The target was the cobalamin (vitamin B12) biosynthesis protein CbiX from Gammaproteobacteria.

Target sequence: MRDILLIDNGSKRADATLSLRRIASGLAERLGETVHPVSLLHSDGIPASELHGQPADTFESFLRRRLNEDARRFLILPLFFGASRAISDYVPERIAALRGDFGPFEVRVARALCPLPEGEPDLVEILLEQIRGTACEQGIAPSRILLVDHGSPIPAVTEVRQWLARQLARRLAEDSGPGIELGEAVMERRSGAEYDFNGELLEDRLRTLAADDASTPVILSMLFLSPGRHAGPGGDITEICASVERDHPGFRIHPSALVGAHPRLLDILAARVSEMRTEPATTADLAEMTLKE

Starting minibinder: MRYRRYFDDDDDEFEKLFEQLLDDYPSFRKIKKEYDKLKEKSEDKLGALLDLFDYVLDNSDGENSFDIFFFFLDKYKKAKQ

All structures were computer models, and all effects on binding were predicted from them rather than measured.

## Candidate 1: P26I + K30R

Binder Pro26 grazed target Glu188 and Arg189, while binder Lys30 sat near the like charge of target Arg229. The pair of edits was predicted to be harmless, and the starting design remained the parent sequence. Ile26 still only brushed Glu188, and Arg30 kept a positive charge beside Arg229, so the interface had probably changed little.

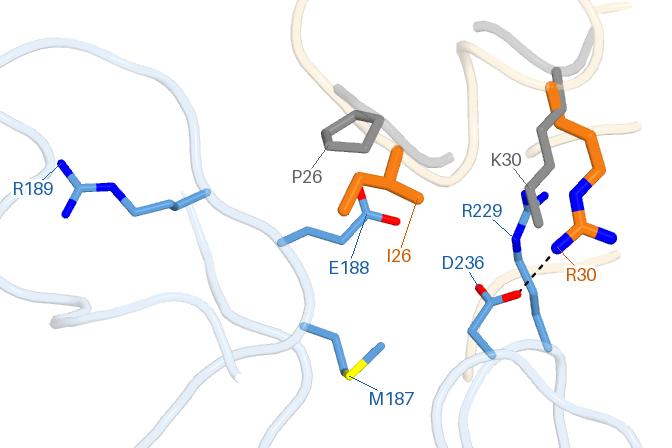
P26I + K30R near target Glu188, Arg189 and Arg229, with old side chains gray, new ones orange and target residues blue. Each close-up shows one of several predicted models, with close polar atoms joined by dashes; the description keeps to bonds found in a majority of the models.

## Candidate 2: L57T + D74Q

The binder's Leu57 lay at the edge of target His42, and its Asp74 formed a salt bridge with target Arg85. This candidate scored below the parent sequence. It could not be placed reliably on the target, so its contacts were unknown, although a neutral glutamine would be unable to preserve the charge pair.

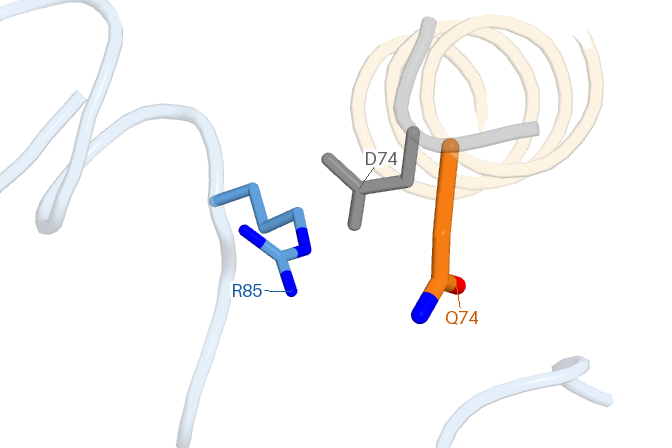
D74Q beside target Arg85.

## Candidate 3: N59D + F71D

Binder Asn59 hardly reached target Arg229, whereas binder Phe71, on the fourth helix, rested against target Pro153, Arg190 and Tyr195. The candidate scored far above the parent sequence and replaced it.

Asp59 formed a salt bridge with Arg229, plus backbone hydrogen bonds to that arginine and target His230. Asp71 stayed against Pro153 and hydrogen-bonded to Tyr195, despite the nearby negative charge of target Glu194. Binder Leu21 also settled against Arg190. Charge pairing at 59 and a smaller, polar group at 71 could each have contributed, but this candidate did not separate them.

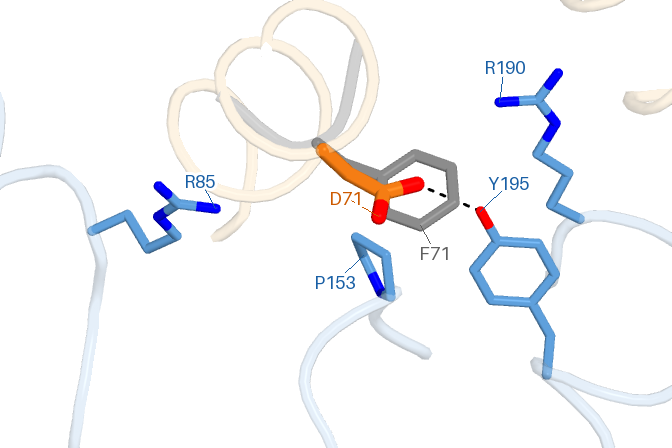
F71D among target Arg85, Pro153, Arg190 and Tyr195.

## Candidate 4: S60M + F70L

In a binder loop, Ser60 skimmed target His150 and His230, while binder Phe70 lay across target Arg85, Asp89 and Tyr90. Together the edits were predicted to be harmful. Met60 found no lasting partner, and Leu70 held on to Arg85 alone. Leucine may have been too small to span the surface the ring had covered.

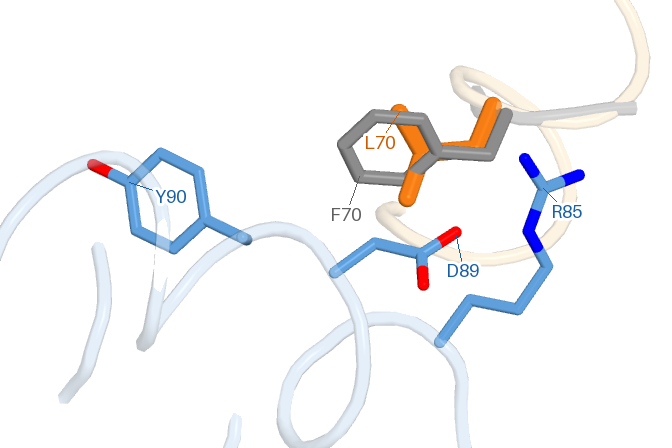
F70L facing target Arg85, Asp89 and Tyr90.

## Candidate 5: R5D + D71F

Binder Arg5 paired with target Glu93 while sitting close to target Arg94, and binder Asp71 hydrogen-bonded to target Tyr195. The result scored below the parent sequence. Asp5 had no stable contact. Phe71 recovered its earlier packing but gave up the hydrogen bond, and binder Leu21 and Asp24 lost interactions with target Arg190 and Ser191. The ring may have competed with Leu21 for Arg190.

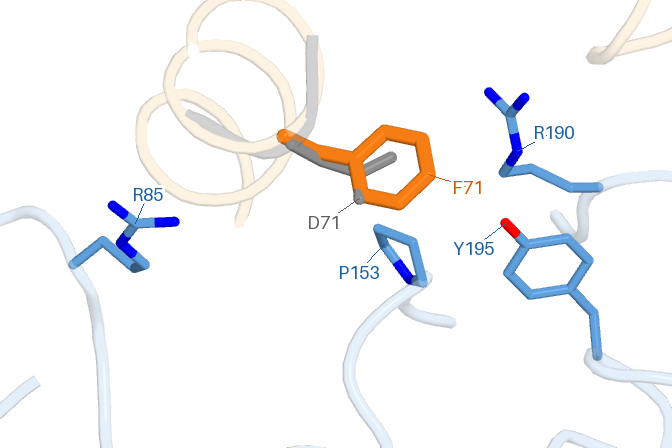
D71F with target Arg85, Pro153, Arg190 and Tyr195.

## Candidate 6: D54E + D59N + F66L

The binder's Asp54 engaged target Lys12 and His42, its Asp59 paired with target Arg229, and its Phe66 nestled among target Asn9, Leu40, Leu41, Ala86 and Tyr90. The combination was predicted to be tolerated but was not carried forward.

Both salt bridges disappeared, while Leu66 covered much the same hydrophobic patch. Either those bridges mattered little, or other changes compensated, such as new hydrogen bonds from binder Asp58 and Ser65 to His42.

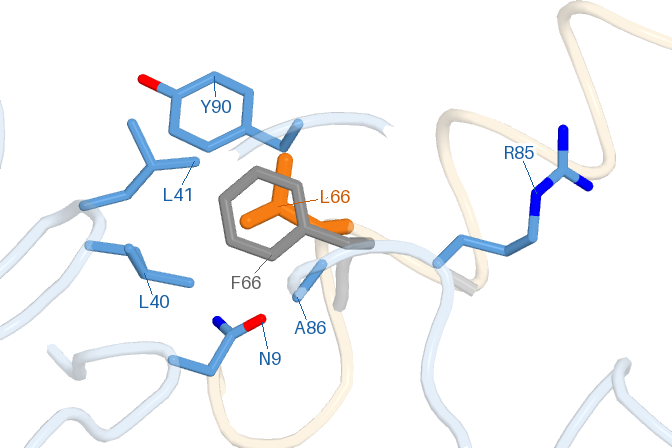
F66L amid target Asn9, Leu40, Leu41, Ala86 and Tyr90.

## Candidate 7: R2Y + D71S

Binder Arg2 touched target Leu41 and paired with target Asp44, while binder Asp71 met target Pro153 and Tyr195. This candidate scored level with the parent sequence, which stayed in place. Tyr2 spread over target Leu41, Tyr90 and Arg94, and Ser71 retained only Pro153. Small size may therefore have mattered more at 71 than the Tyr195 hydrogen bond, unless Tyr2 masked a loss.

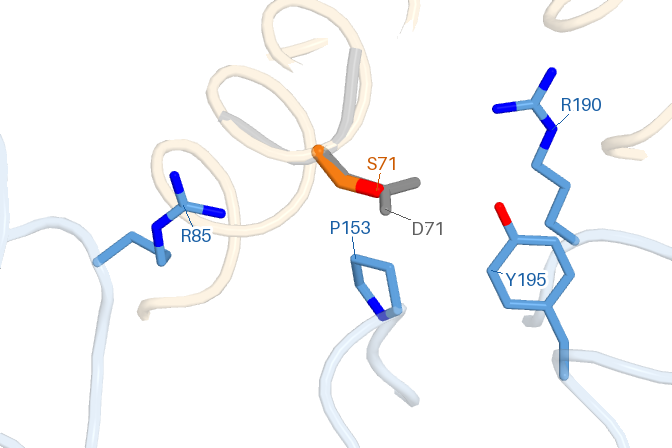
D71S near target Pro153, Arg190 and Tyr195.

## Candidate 8: Y25Q + D54Y + D67F

Binder Tyr25 lay along target Glu188, Arg189 and Arg190, and binder Asp54 engaged target Lys12 and His42. Binder Asp67 hydrogen-bonded to the target's Ser152 and Arg85 backbone. These edits were predicted to be severely damaging.

The binder shifted on the target. Gln25 disengaged, Tyr54 leaned on target Leu41 and His42, and Phe67 touched target Arg85, Pro153 and Ile154 without the former hydrogen bonds. The new aromatic packing apparently could not repay the losses across these sites.

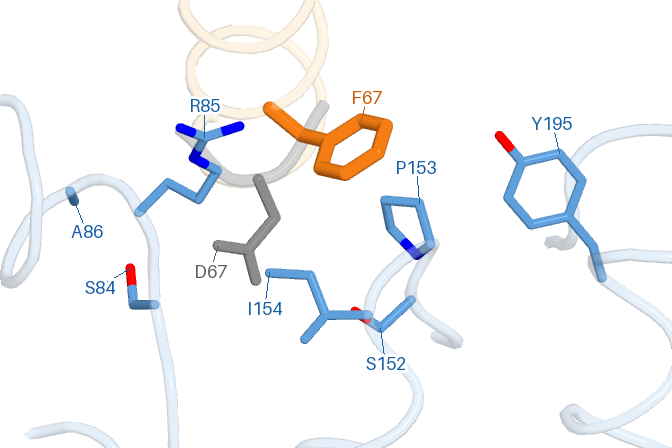
D67F among target Ser84, Arg85, Ser152, Pro153 and Ile154.

## Candidate 9: Y3F + R5D + Q20E

Near the binder's N-terminus, Tyr3 rested on target Leu41, and Arg5 paired with target Glu93 close to target Arg94. Binder Gln20 grazed target Arg190. The set was predicted to be advantageous and passed into the parent sequence.

Phe3 reached target His42 as well as Leu41, while Asp5 had no steady partner and Glu20 remained peripheral. Binder Met1 gained backbone hydrogen bonds to target Glu60 and Tyr90 and lay against Arg94. Removing the repulsion from Arg94 may have let the terminus settle, though no edit was isolated. Since R5D was present here too, D71F became the likelier cause of the decline in candidate 5.

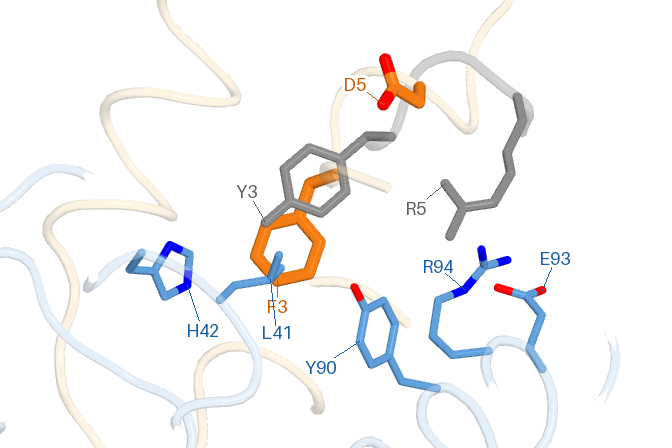
Y3F + R5D by target Leu41, His42, Tyr90, Glu93 and Arg94.

## Candidate 10: D12E + L22A + P26I

Asp12 and Leu22, in the binder's first helix, made no persistent target contact, while binder Pro26 pressed against target Glu188. The candidate scored below the parent sequence. Ile26 made a backbone hydrogen bond to Glu188 and reached target Asp236, but binder Ser27 lost its own bonds to Glu188. P26I had been tolerated in candidate 1, so trimming Leu22 may have disturbed the binder's internal packing.

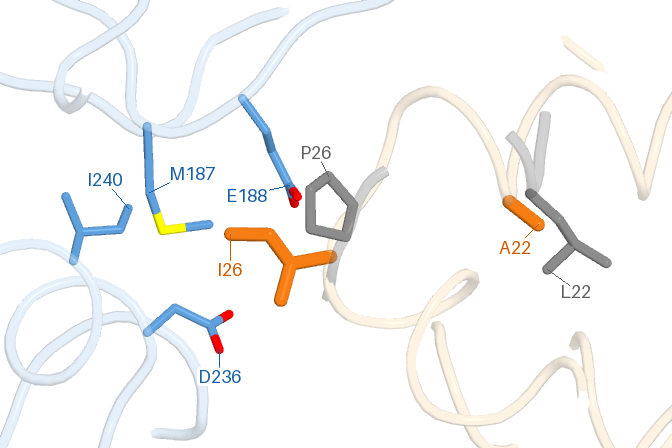
P26I + L22A with target Met187, Glu188, Asp236 and Ile240.

## Candidate 11: S27A + L57F + D74K

The binder's Ser27 hydrogen-bonded to target Glu188, its Leu57 skimmed target His42, and its Asp74 paired with target Arg85. Changing them was predicted to be very harmful.

Phe57 gained a backbone hydrogen bond to His42, but Ala27 merely touched Glu188, and Lys74 put a positive charge beside Arg85. Binder Lys30 also lost salt bridges to target Asp236 and Glu239. The charge reversal and the missing hydroxyl were both plausible causes.

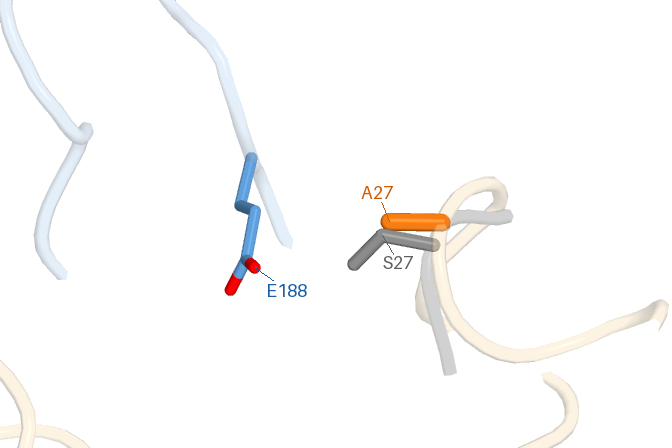
S27A beside target Glu188, with the old binder overlaid on the new pose.

## Candidate 12: D12E + D59N + D71F

Binder Asp12 had no regular target partner, binder Asp59 met target Lys12 and Arg229, and binder Asp71 bonded to target Tyr195. This version scored far below the parent sequence. Asn59 exchanged the Arg229 salt bridge for a backbone hydrogen bond. Phe71 again lacked the Tyr195 bond, and binder Leu21 again left target Arg190. As D59N had been tolerated in candidate 6, the ring at 71 was the stronger suspect.

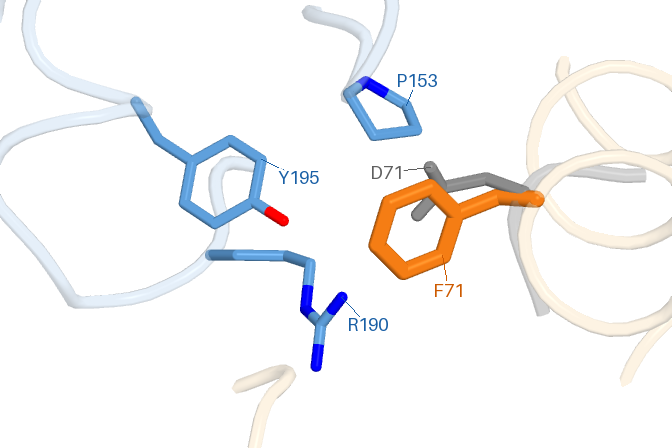
D71F against target Pro153, Arg190 and Tyr195.

## Candidate 13: L17A + L21V + D67E

In the binder's first helix, Leu17 had no stable target contact and Leu21 touched target Arg190. Binder Asp67 hydrogen-bonded to the target's Ser84 and Arg85 backbone. The edits were predicted to be highly damaging.

Glu67 kept the aspartate's contacts, but Val21 lost Arg190, the binder shifted, and its Met1 lost its hold. Shrinking both leucines may have loosened the fold, or the longer acid may have displaced the binder.

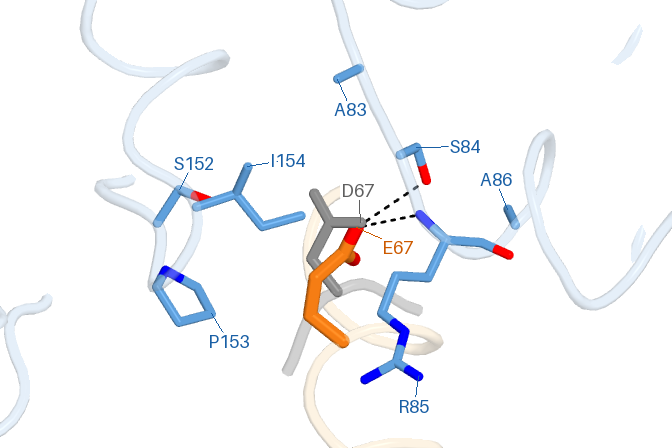
D67E among target Ser84, Arg85, Pro153 and Ile154.

## Candidate 14: E34R + S65D

Binder Glu34 formed a salt bridge with target Arg229, and binder Ser65 lightly touched target Asn9 and His42. The pair scored far below the parent sequence. Arg34 lost the bridge, while Asp65 hydrogen-bonded to both Asn9 and His42. Those bonds perhaps could not offset the broken charge pair and the cost of drawing a carboxylate out of water.

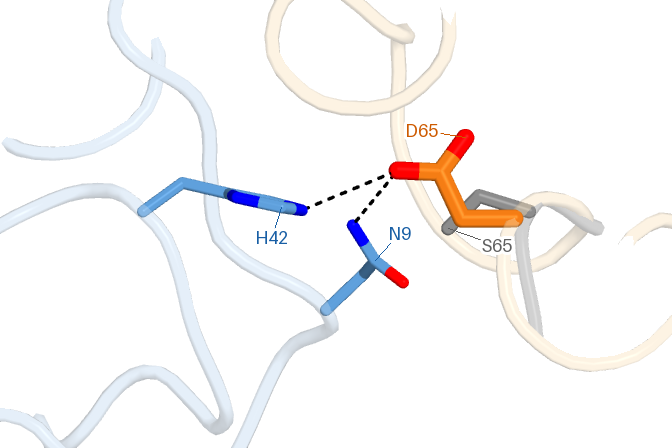
S65D next to target Asn9 and His42.

## Candidate 15: L21V + D61R + S65G

Binder Asp61 hydrogen-bonded from its loop to the backbone of target Arg229 and His230. The binder's Leu21 rested on target Arg190, and its Ser65 brushed target Asn9 and His42. This combination was predicted to be harmful.

Val21 and Arg61 made only glancing contacts, and Gly65 none that lasted. An arginine side chain cannot accept hydrogen bonds as aspartate does, which probably contributed, and glycine may have destabilized the fourth helix.

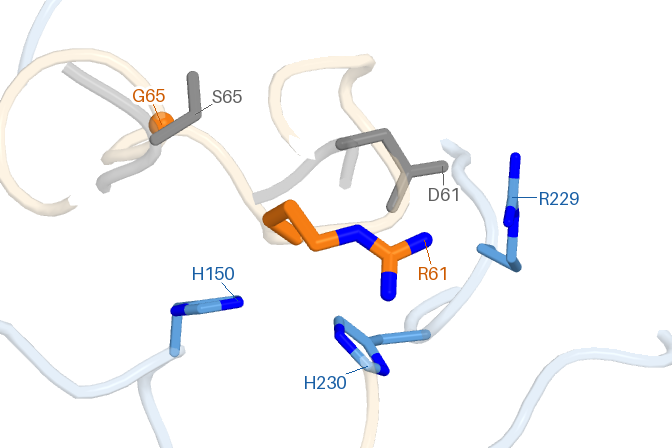
D61R + S65G with target His150, Arg229 and His230, the old binder superimposed on the new pose.

## Candidate 16: S27N + I31Q + F66L

The binder's Ser27 bonded to target Glu188, its Ile31 leaned on target Arg229, and its Phe66 covered the patch around target Leu40 and Leu41. The candidate scored below the parent sequence. Asn27 left Glu188 for Arg229, Gln31 disengaged, and Leu66 kept most of the packing. Given the earlier tolerance of F66L, the edits at 27 and 31 were the likelier causes.

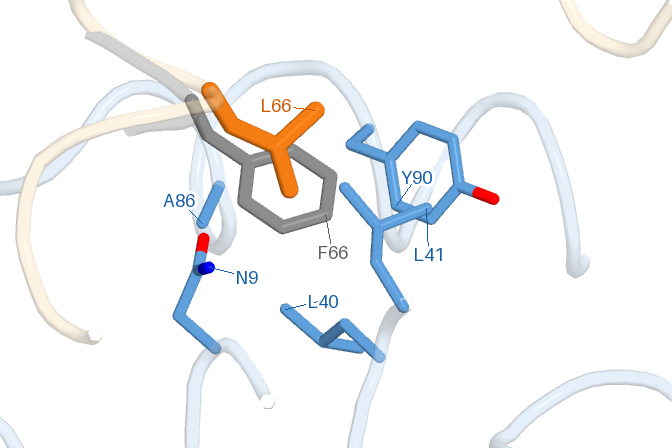
F66L surrounded by target Asn9, Leu40, Leu41, Ala86 and Tyr90.

## The final design

Candidate 9 was the best overall. It carried Y3F + R5D + Q20E + N59D + F71D and scored far above the starting design, with a confidently modelled interface.

Final sequence: MRFRDYFDDDDDEFEKLFEELLDDYPSFRKIKKEYDKLKEKSEDKLGALLDLFDYVLDDSDGENSFDIFFDFLDKYKKAKQ

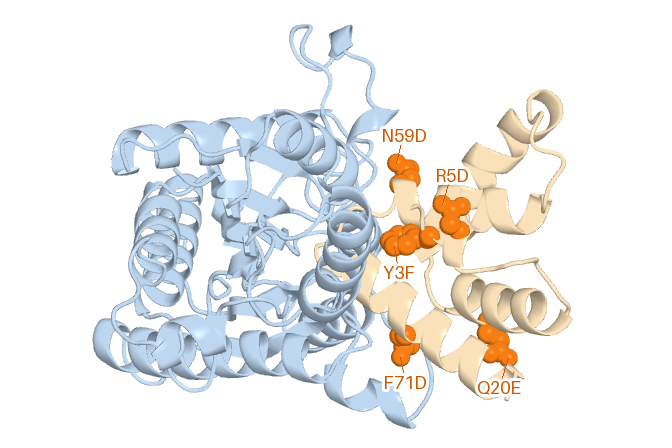
The final complex, with the target pale blue, the binder pale orange and side chains that differ from the start as orange spheres.

## What the predictions favored

The predictions favored a largely acidic binder face around a compact hydrophobic contact. Binder Phe66 and Phe70 covered the target surface around Leu40, Leu41 and Tyr90, with binder Phe3 alongside. Leucine appeared acceptable at 66, whereas 70 seemed to prefer the ring.

Binder Asp24 and Asp74 paired with target Arg190 and Arg85, respectively, and binder Glu34 and Asp59 with target Arg229, although Asp59 looked replaceable in one setting. Short polar side chains suited the hydrogen-bonding sites: binder Ser27 at target Glu188, binder Asp61 and Asp67 at the target backbone, and aspartate or perhaps serine at binder position 71.

Because edits came in groups, these preferences remained inferences. On that footing, the predictions argued against positive charge at binder positions 34, 61 and 74, phenylalanine at 67 or 71, and shortening the first helix's leucines.